The binding site on the bacterial protein RnfH posed an awkward chemical problem: it was mostly loop, with acidic and basic side chains mixed among small polar ones and a few hydrophobic residues. A binder had to satisfy those charges while finding enough surface to rest against. All the effects described here were judged at the interfaces of computer-predicted structures, and nothing was measured.

Target: MISIIIAYSTPEKQVEIPLTVEESCTLVVAVKRSGILQQFPEINLSQAIVGIHNKRTALDAGLRDGDRIEIYRPLTMDPKQARLLRAKRGKIRRMVRGEAG

Starting antibody Fv: VH: DVQLQESGPSLVKPSQTLSLTCSVTGDSITRGRWSWIRKFPGNRLEYMGFVSDSGYAFYNPSLKSRISITRDTSKNQYYLDLNSVTTEDTATYYCANRSFDYWGQGTLVTVSA VL: DIVLTQSPATLSVTPGNSVSLSCRASQSIDNVLHWYQQKSHESPRLLIKYAKDRVSGIPSRFSGSGSGTDFTLSINSVETEDFGMYFCQQRYTMPSTFGGGTKLEIK

Structure prediction before any mutation:
């Protein structure tokens, strides 16, 4: 079992949901088990930007103990957050191959 | 430039242990997850399991009492051991990386008396 | 386990014609479905990831669509090198599972 955090931020509020999952759990399943999609129905995972440690990450990514999964609201993303994420997207293909983590 | 290659015996007797090696070049097995998959006669694919960069191993529940996946990071190799094989374990065995964009060429293992 | 059902089992086509291959999941898997080609005596080759994202180097005549439970691989203007087996895979939950395959053969 590993301990992770699912995080979602809006201009009004930040939400962090801790949960414990099996080590084989995928990112997408962890997000769904957290209940965050029911709490924030505007999140569409097929269109969302999801990251671990400020790096864009695939929905079937593996997880490590202590991972903080961040969900960004793509249509209303804060301009500062969008600039930061774009700057970090650059040459990160090598890290994505390593399952972000 | 990542390459994976399976090696091991092509013939194993029933009740013995099937042991295979995957040799990886062009990437380090200390990062990510490294998988075993097999294809039975008749083209059915089965995901067998993985070993992770932390040494954690996941096994398909269908195989859990018989399977072991281990690694040797100094050799950049990971291994499959399948105990107590039967003729039903006759298959082509593949190793693959986490994203499945790199596969080994496969090795046919026949289980026969 | 998530079951993937591929249809048809065999598809005969004359080169130059277009085809569509189906993959259905036993539950929603969002877009976490991948497509592979496997020719005789070769390892599987990843064609499409995340339902619709063509892998670098894959010809544009290959395309994928769908989400949730129903997915399609399309091949526009089939070429002779396209004949072989096609598999779908889900990586939504572990264990990952594969469909039973569609054999694409010359008519």
């Amino acid at each position: 079992m590993i301990s992770i955090i699912i995080a979602y931020s809006t201009p009004e509020k930040q939400v962090e949901i801790p949960l414990t999952v099996e080590e084989s759990c995928t990112l997408v399943v962890a997000v769904k088990r957290s209940g965050i999609l029911q709490q924030f129905p505007e999140i569409n995972l097929s269109q969302a930007i999801v990251g671990i440690h400020n790096k864009r990450t695939a929905l079937d990514a593996g997880l490590r103990d202590g991972d903080r999964i961040e969900i960004y609201r793509p249509l209303t993303m804060d301009p500062k957050q969008a600039r930061l994420l774009r700057a970090k997207r650059g040459k990160i293909r090598r890290m994505v191959r390593g399952e972000a983590g | 430039d990542v390459q994976l290659q399976e090696s091991g015996p092509s013939l194993v007797k029933p009740s013995q242990t099937l042991s295979l090696t995957c040799s990886v070049t062009g990437d380090s097995i200390t990062r990510g997850r490294w998988s075993w998959i097999r294809k039975f006669p008749g083209n059915r694919l089965e995901y067998m399991g993985f070993v992770s960069d932390s040494g954690y191993a996941f096994y398909n529940p269908s195989l859990k009492s018989r399977i072991s996946i281990t690694r040797d990071t100094s050799k950049n190799q990971y291994y499959l051991d399948l105990n107590s094989v039967t003729t039903e374990d006759t298959a082509t065995y593949y190793c693959a990386n986490r994203s499945f964009d790199y596969w080994g060429q496969g090795t046919l293992v026949t289980v026969s008396a | 386990d998530i079951v993937l059902t591929q249809s048809p089992a065999t598809l005969s086509v004359t080169p130059g014609n277009s085809v569509s291959l189906s993959c259905r999941a036993s539950q929603s898997i969002d877009n976490v479905l991948h497509w592979y080609q496997q020719k005789s005596h070769e390892s599987p080759r990843l064609l499409i990831k995340y339902a619709k994202d063509r892998v670098s180097g894959i010809p544009s005549r290959f395309s994928g669509s769908g989400s949730g439970t129903d997915f399609t691989l399309s091949i526009n203007s089939v070429e002779t090198e396209d004949f072989g087996m096609y598999f779908c895979q889900q990586r939504y939950t572990m264990p990952s599972t594969f469909g039973g395959g569609t054999k694409l053969e010359i008519k």

Numbering runs sequentially along each chain, and binder residues are marked VH or VL. Each variant was built on the template, meaning the best design up to that point.

In the starting model, target D60 was surrounded by VL V32, H34, Y50 and R91, with VH R98 hydrogen-bonding to its backbone. VH D53 formed a salt bridge with target R64, and VL D30 with target K32. VL Y92 lay against the helical target residues V28, V29 and K32, while VH R33, Y56 and F58 and VL M94 met the target loop at E23 and S24.

VL Y50M, compared with the starting template, produced tighter predicted binding. The tyrosine in CDR-L2 had lain against target A58 and D60 and hydrogen-bonded to D60. Methionine gave up those contacts and settled against target L59, while VH S54 picked up a hydrogen bond to target E23. A flexible, nonpolar side chain is a natural partner for leucine, and D60 had other polar partners, which may have made the trade affordable. This became the template.

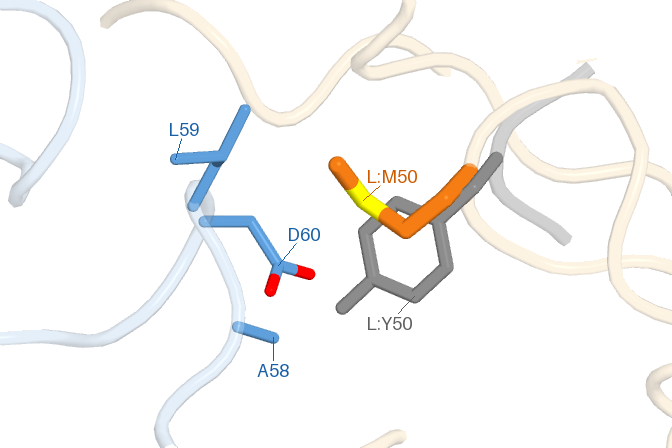
VL Y50M beside target A58, L59 and D60, with the old side chain in gray, the new one in orange and target residues in blue. Throughout, dashed lines are the polar contacts of just the one model drawn; the text counts only contacts that most of the models share.

Given VL V32L, the binder was expected to bind far worse. The valine in CDR-L1 had sat against target D60, and with leucine the complex could not be modelled reliably. Leucine is just as nonpolar but reaches farther, so crowding around D60 was a plausible cause. The valine stayed.

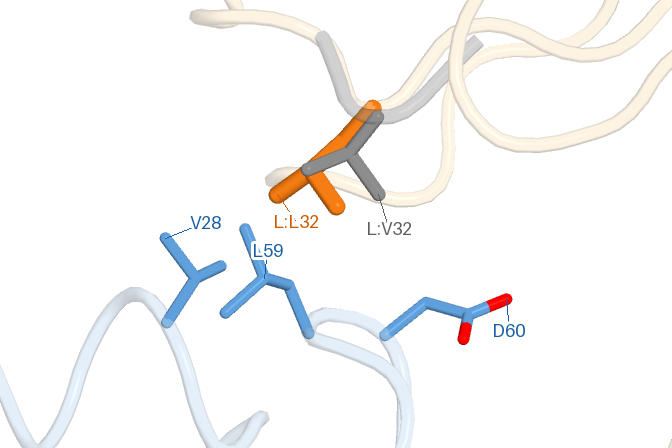
VL V32L laid onto the earlier design's pose, with target V28, L59 and D60.

The VH S54A/F58G variant showed much poorer predicted binding and was dropped. In CDR-H2, the serine had hydrogen-bonded to target E23 and the phenylalanine had covered target S24. The edits removed both the hydroxyl and the ring, and glycine may also have loosened the backbone. No trustworthy binding mode emerged, and the damage could not be divided between the two.

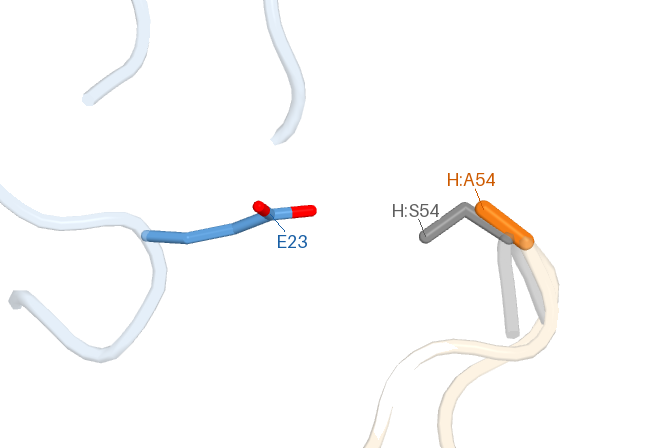
VH S54A laid onto the earlier design's pose, near target E23.

For the binder carrying VL T93S, modelled association was favored over the template. This CDR-L3 threonine had only grazed target V29, and serine was similarly peripheral, brushing T26 and V29. Such faint contacts did not explain the gain. Losing the branching methyl might have let the loop settle more comfortably around neighboring VL Y92, but that was a guess. The edit was carried forward.

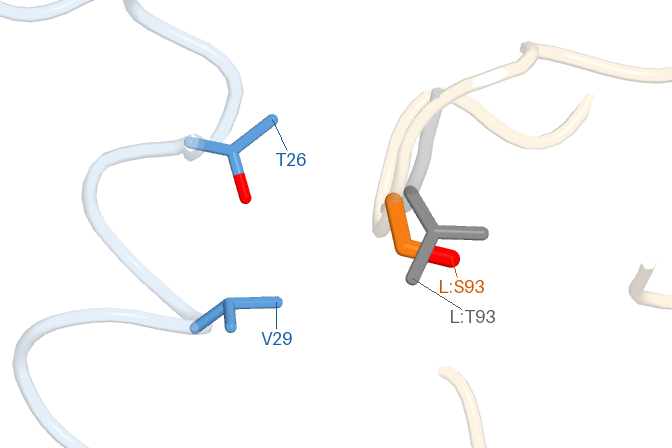
VL T93S with target T26 and V29.

Taken on its own, VH Y56E appeared to disfavor binding strongly in the prediction. The CDR-H2 tyrosine had rested against target E23, and with glutamate there was no dependable placement of the antibody. Losing the broad ring could have been enough, and putting a negative charge beside another carboxylate may have added to the cost. The template kept its tyrosine.

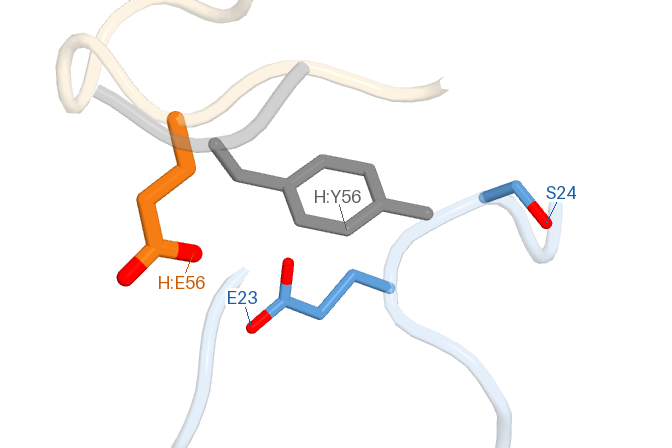
VH Y56E with target E23 and S24.

For VH D53E/VL M94E, predicted affinity improved over the template. The CDR-H2 aspartate had already formed a salt bridge with target R64. Glutamate kept it and also lay against the arginine, as its extra methylene might allow. In CDR-L3, VL E94 contacted target S24 much as methionine had, now offering a polar group near a polar loop. The visible change was at R64, but neither edit was tested alone, so neither could take the credit. Both entered the template.

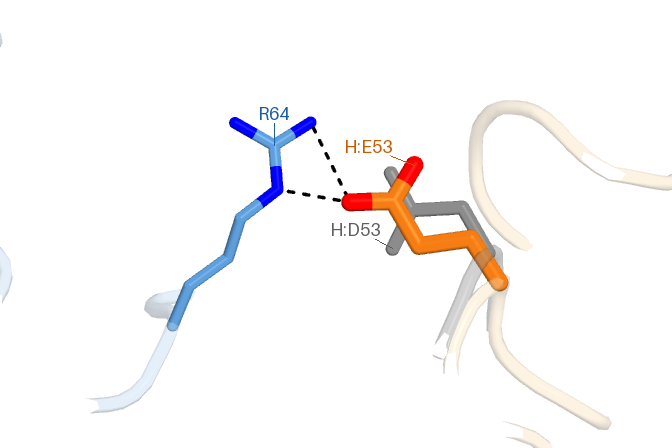
VH D53E with target R64.

Against that template, VL S93V/E94S produced far looser predicted binding, and the pair was discarded. VL S93 had been at the fringe of target T26 and V29, and VL E94 had rested on target S24. The variant gave no convincing complex. Valine restored a branched side chain at the first position, and serine shortened the reach of the second, so either or both could have been responsible.

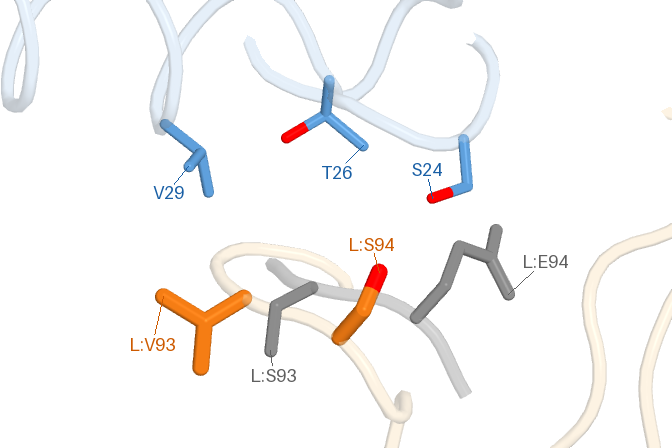
VL S93V/E94S with target S24, T26 and V29.

With VH Y56M, the models suggested, the binder would bind much worse. By then the tyrosine spanned both target E23 and S24, and methionine left the binding mode unresolved. Since this replacement was uncharged, repulsion could not be the whole story at this position. A flexible chain probably could not substitute for a flat, rigid ring, and the edit was not kept.

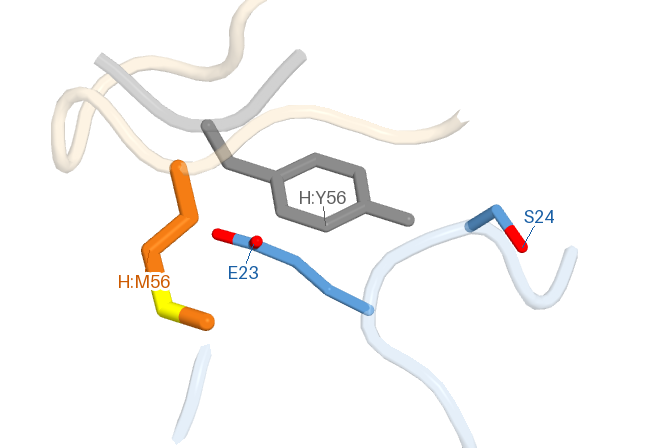
VH Y56M with target E23 and S24.

The VL N31S variant showed essentially unchanged predicted binding. Asparagine and serine both made only glancing contact with target S46 and L59. That fitted a CDR-L1 position at the rim, where one small polar residue could stand in for another. With nothing gained, the template retained asparagine.

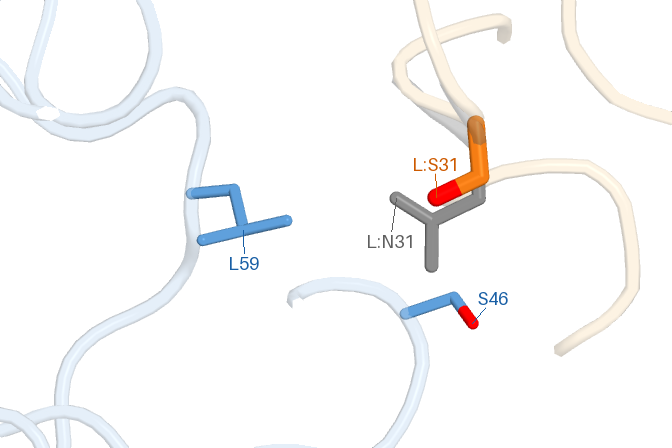
VL N31S with target S46 and L59.

For the binder carrying VH E53Q/VL V32M, computed association was heavily disfavored relative to the template. VH E53 had supplied the salt bridge to target R64, which a neutral amide cannot make. VL V32 had fitted against target D60, and methionine again put something longer there. No reliable complex was obtained, and the pair was rejected. Because leucine alone had already been so costly at VL 32, this result could not establish how much the charge at VH 53 mattered.

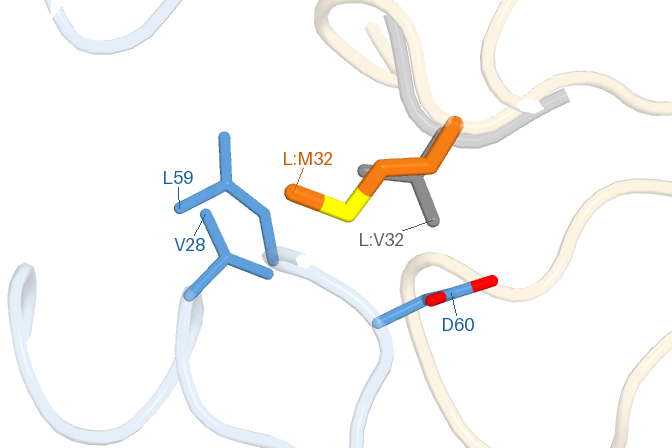
VL V32M with target V28, L59 and D60.

By itself, VH Y56H appeared strongly unfavorable to modelled binding. Where tyrosine had covered target E23 and S24, histidine yielded no credible docked arrangement. It offered an aromatic ring and hydrogen-bonding groups, but on a smaller, more polar frame. Together with glutamate and methionine, this suggested that the site needed tyrosine's size and shape, perhaps including its hydroxyl. Tyrosine remained.

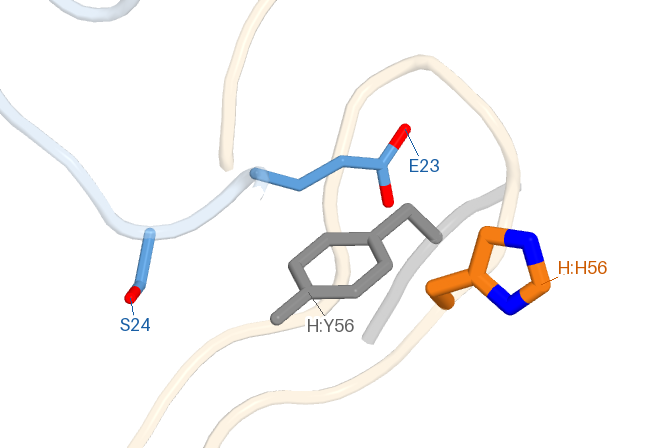
VH Y56H with target E23 and S24.

For VH F58Y/VL M50I, predicted affinity declined sharply from the template. VH Y58 still lay against target S24, now with an added hydroxyl to accommodate. VL I50 touched target D60 in place of L59, exchanging a nonpolar partner for a charged one that it could not hydrogen-bond to. That exchange looked unfavorable, but the hydroxyl could also have contributed, and neither edit was adopted.

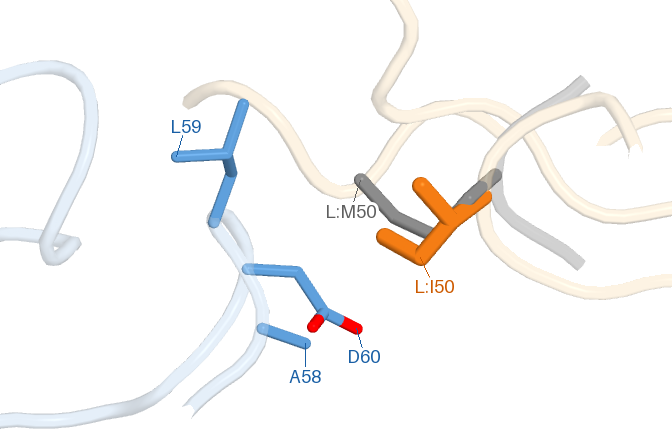
VL M50I with target A58, L59 and D60.

VH F58M, compared with the template, produced much looser computed binding. Methionine still reached target S24, as phenylalanine had, so the contacts did not account for the loss. The plain phenyl ring may have provided a particular fit, since every variant that altered it fared badly, although only this one changed it alone. Phenylalanine was retained.

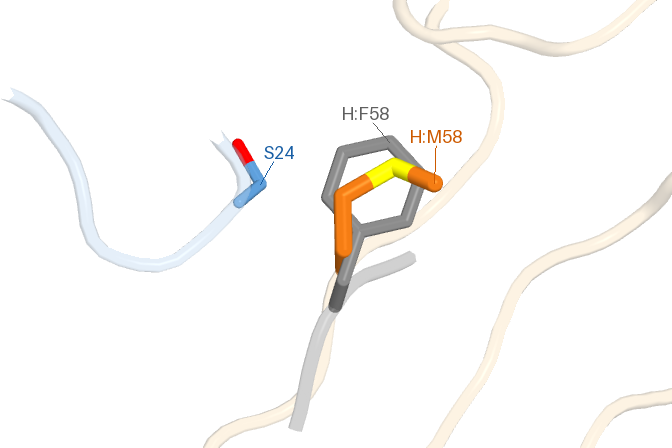
VH F58M with target S24.

Given the reversion VL M50Y, the binder was predicted to bind worse. Tyrosine recovered its contacts with target A58 and D60, including the hydrogen bond, and VH R98 gained a contact with target A61. The contact with target L59 was lost. This repeated the earlier preference in a different background and showed that an extra hydrogen bond need not pay for lost nonpolar packing. Methionine stayed.

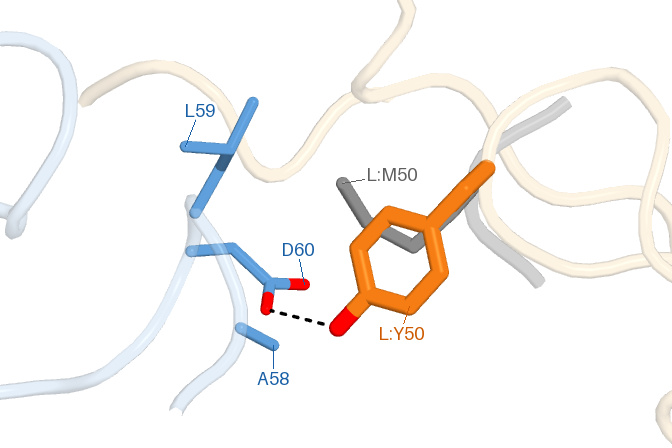
VL M50Y with target A58, L59 and D60.

The VL V32K variant showed far poorer predicted binding and was set aside. Valine had nestled against target D60, and although lysine could in principle pair with that aspartate, no well-defined complex resulted. Like leucine and methionine, lysine is longer than valine, which pointed to limited room as the common problem. It would also have added positive charge near VL R91, which already served D60.

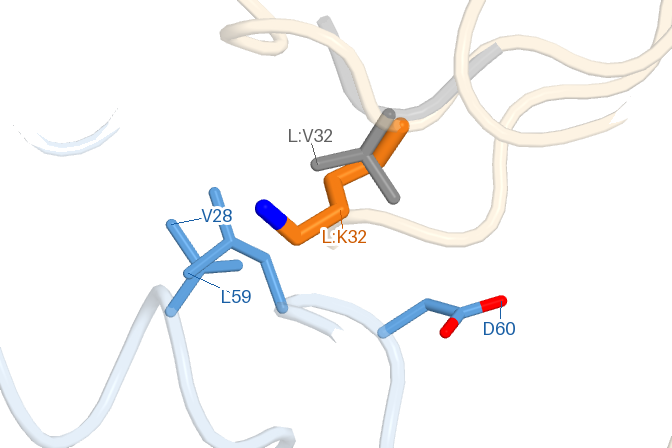
VL V32K laid onto the earlier design's pose, with target V28, L59 and D60.

The best design overall combined VH D53E with VL Y50M/T93S/M94E. Its predicted binding was far better than that of the starting antibody, though its modelled interface was only moderately confident.

Final design: VH: DVQLQESGPSLVKPSQTLSLTCSVTGDSITRGRWSWIRKFPGNRLEYMGFVSESGYAFYNPSLKSRISITRDTSKNQYYLDLNSVTTEDTATYYCANRSFDYWGQGTLVTVSA VL: DIVLTQSPATLSVTPGNSVSLSCRASQSIDNVLHWYQQKSHESPRLLIKMAKDRVSGIPSRFSGSGSGTDFTLSINSVETEDFGMYFCQQRYSEPSTFGGGTKLEIK

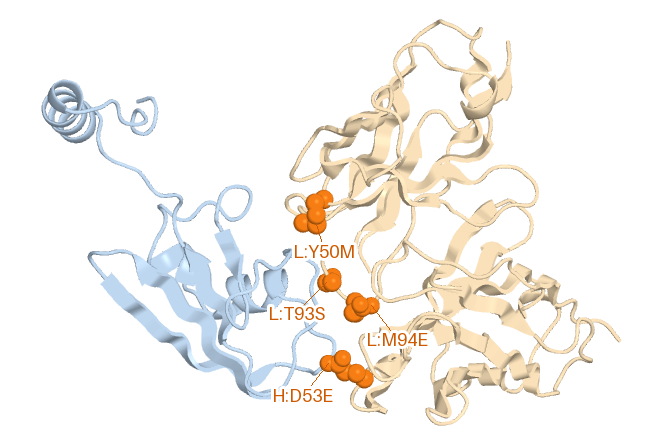
The whole final complex, with the target in pale blue, the binder in pale orange and side chains that differ from the start as orange spheres.

Around target D60, the predictions favored a compact valine at VL 32, alongside a hydrogen bond from VL H34 and a salt bridge from VL R91. Next door, target L59 was best met by flexible, nonpolar methionine at VL 50. The target's E23 and S24 loop favored the broad rings of VH Y56 and F58, supported in the final model by VH R33, VH F50 and VL E94.

Target R64 and K32 were met by acidic residues, VH E53 and VL D30, while VL Y92 covered the helix and hydrogen-bonded through its backbone to target T26. VH R33 and F50 and VL D30, H34, R91 and Y92 were never varied, so their roles rested on modelled contacts alone, and the two new glutamates were favored only as a pair. At the rim, serine was preferred to threonine at VL 93, and VL 31 accepted asparagine or serine.

The predictions argued against longer side chains at VL 32, against replacing the rings at VH 56 or 58 with smaller or more flexible groups, and against giving up the L59 contact for another hydrogen bond to D60.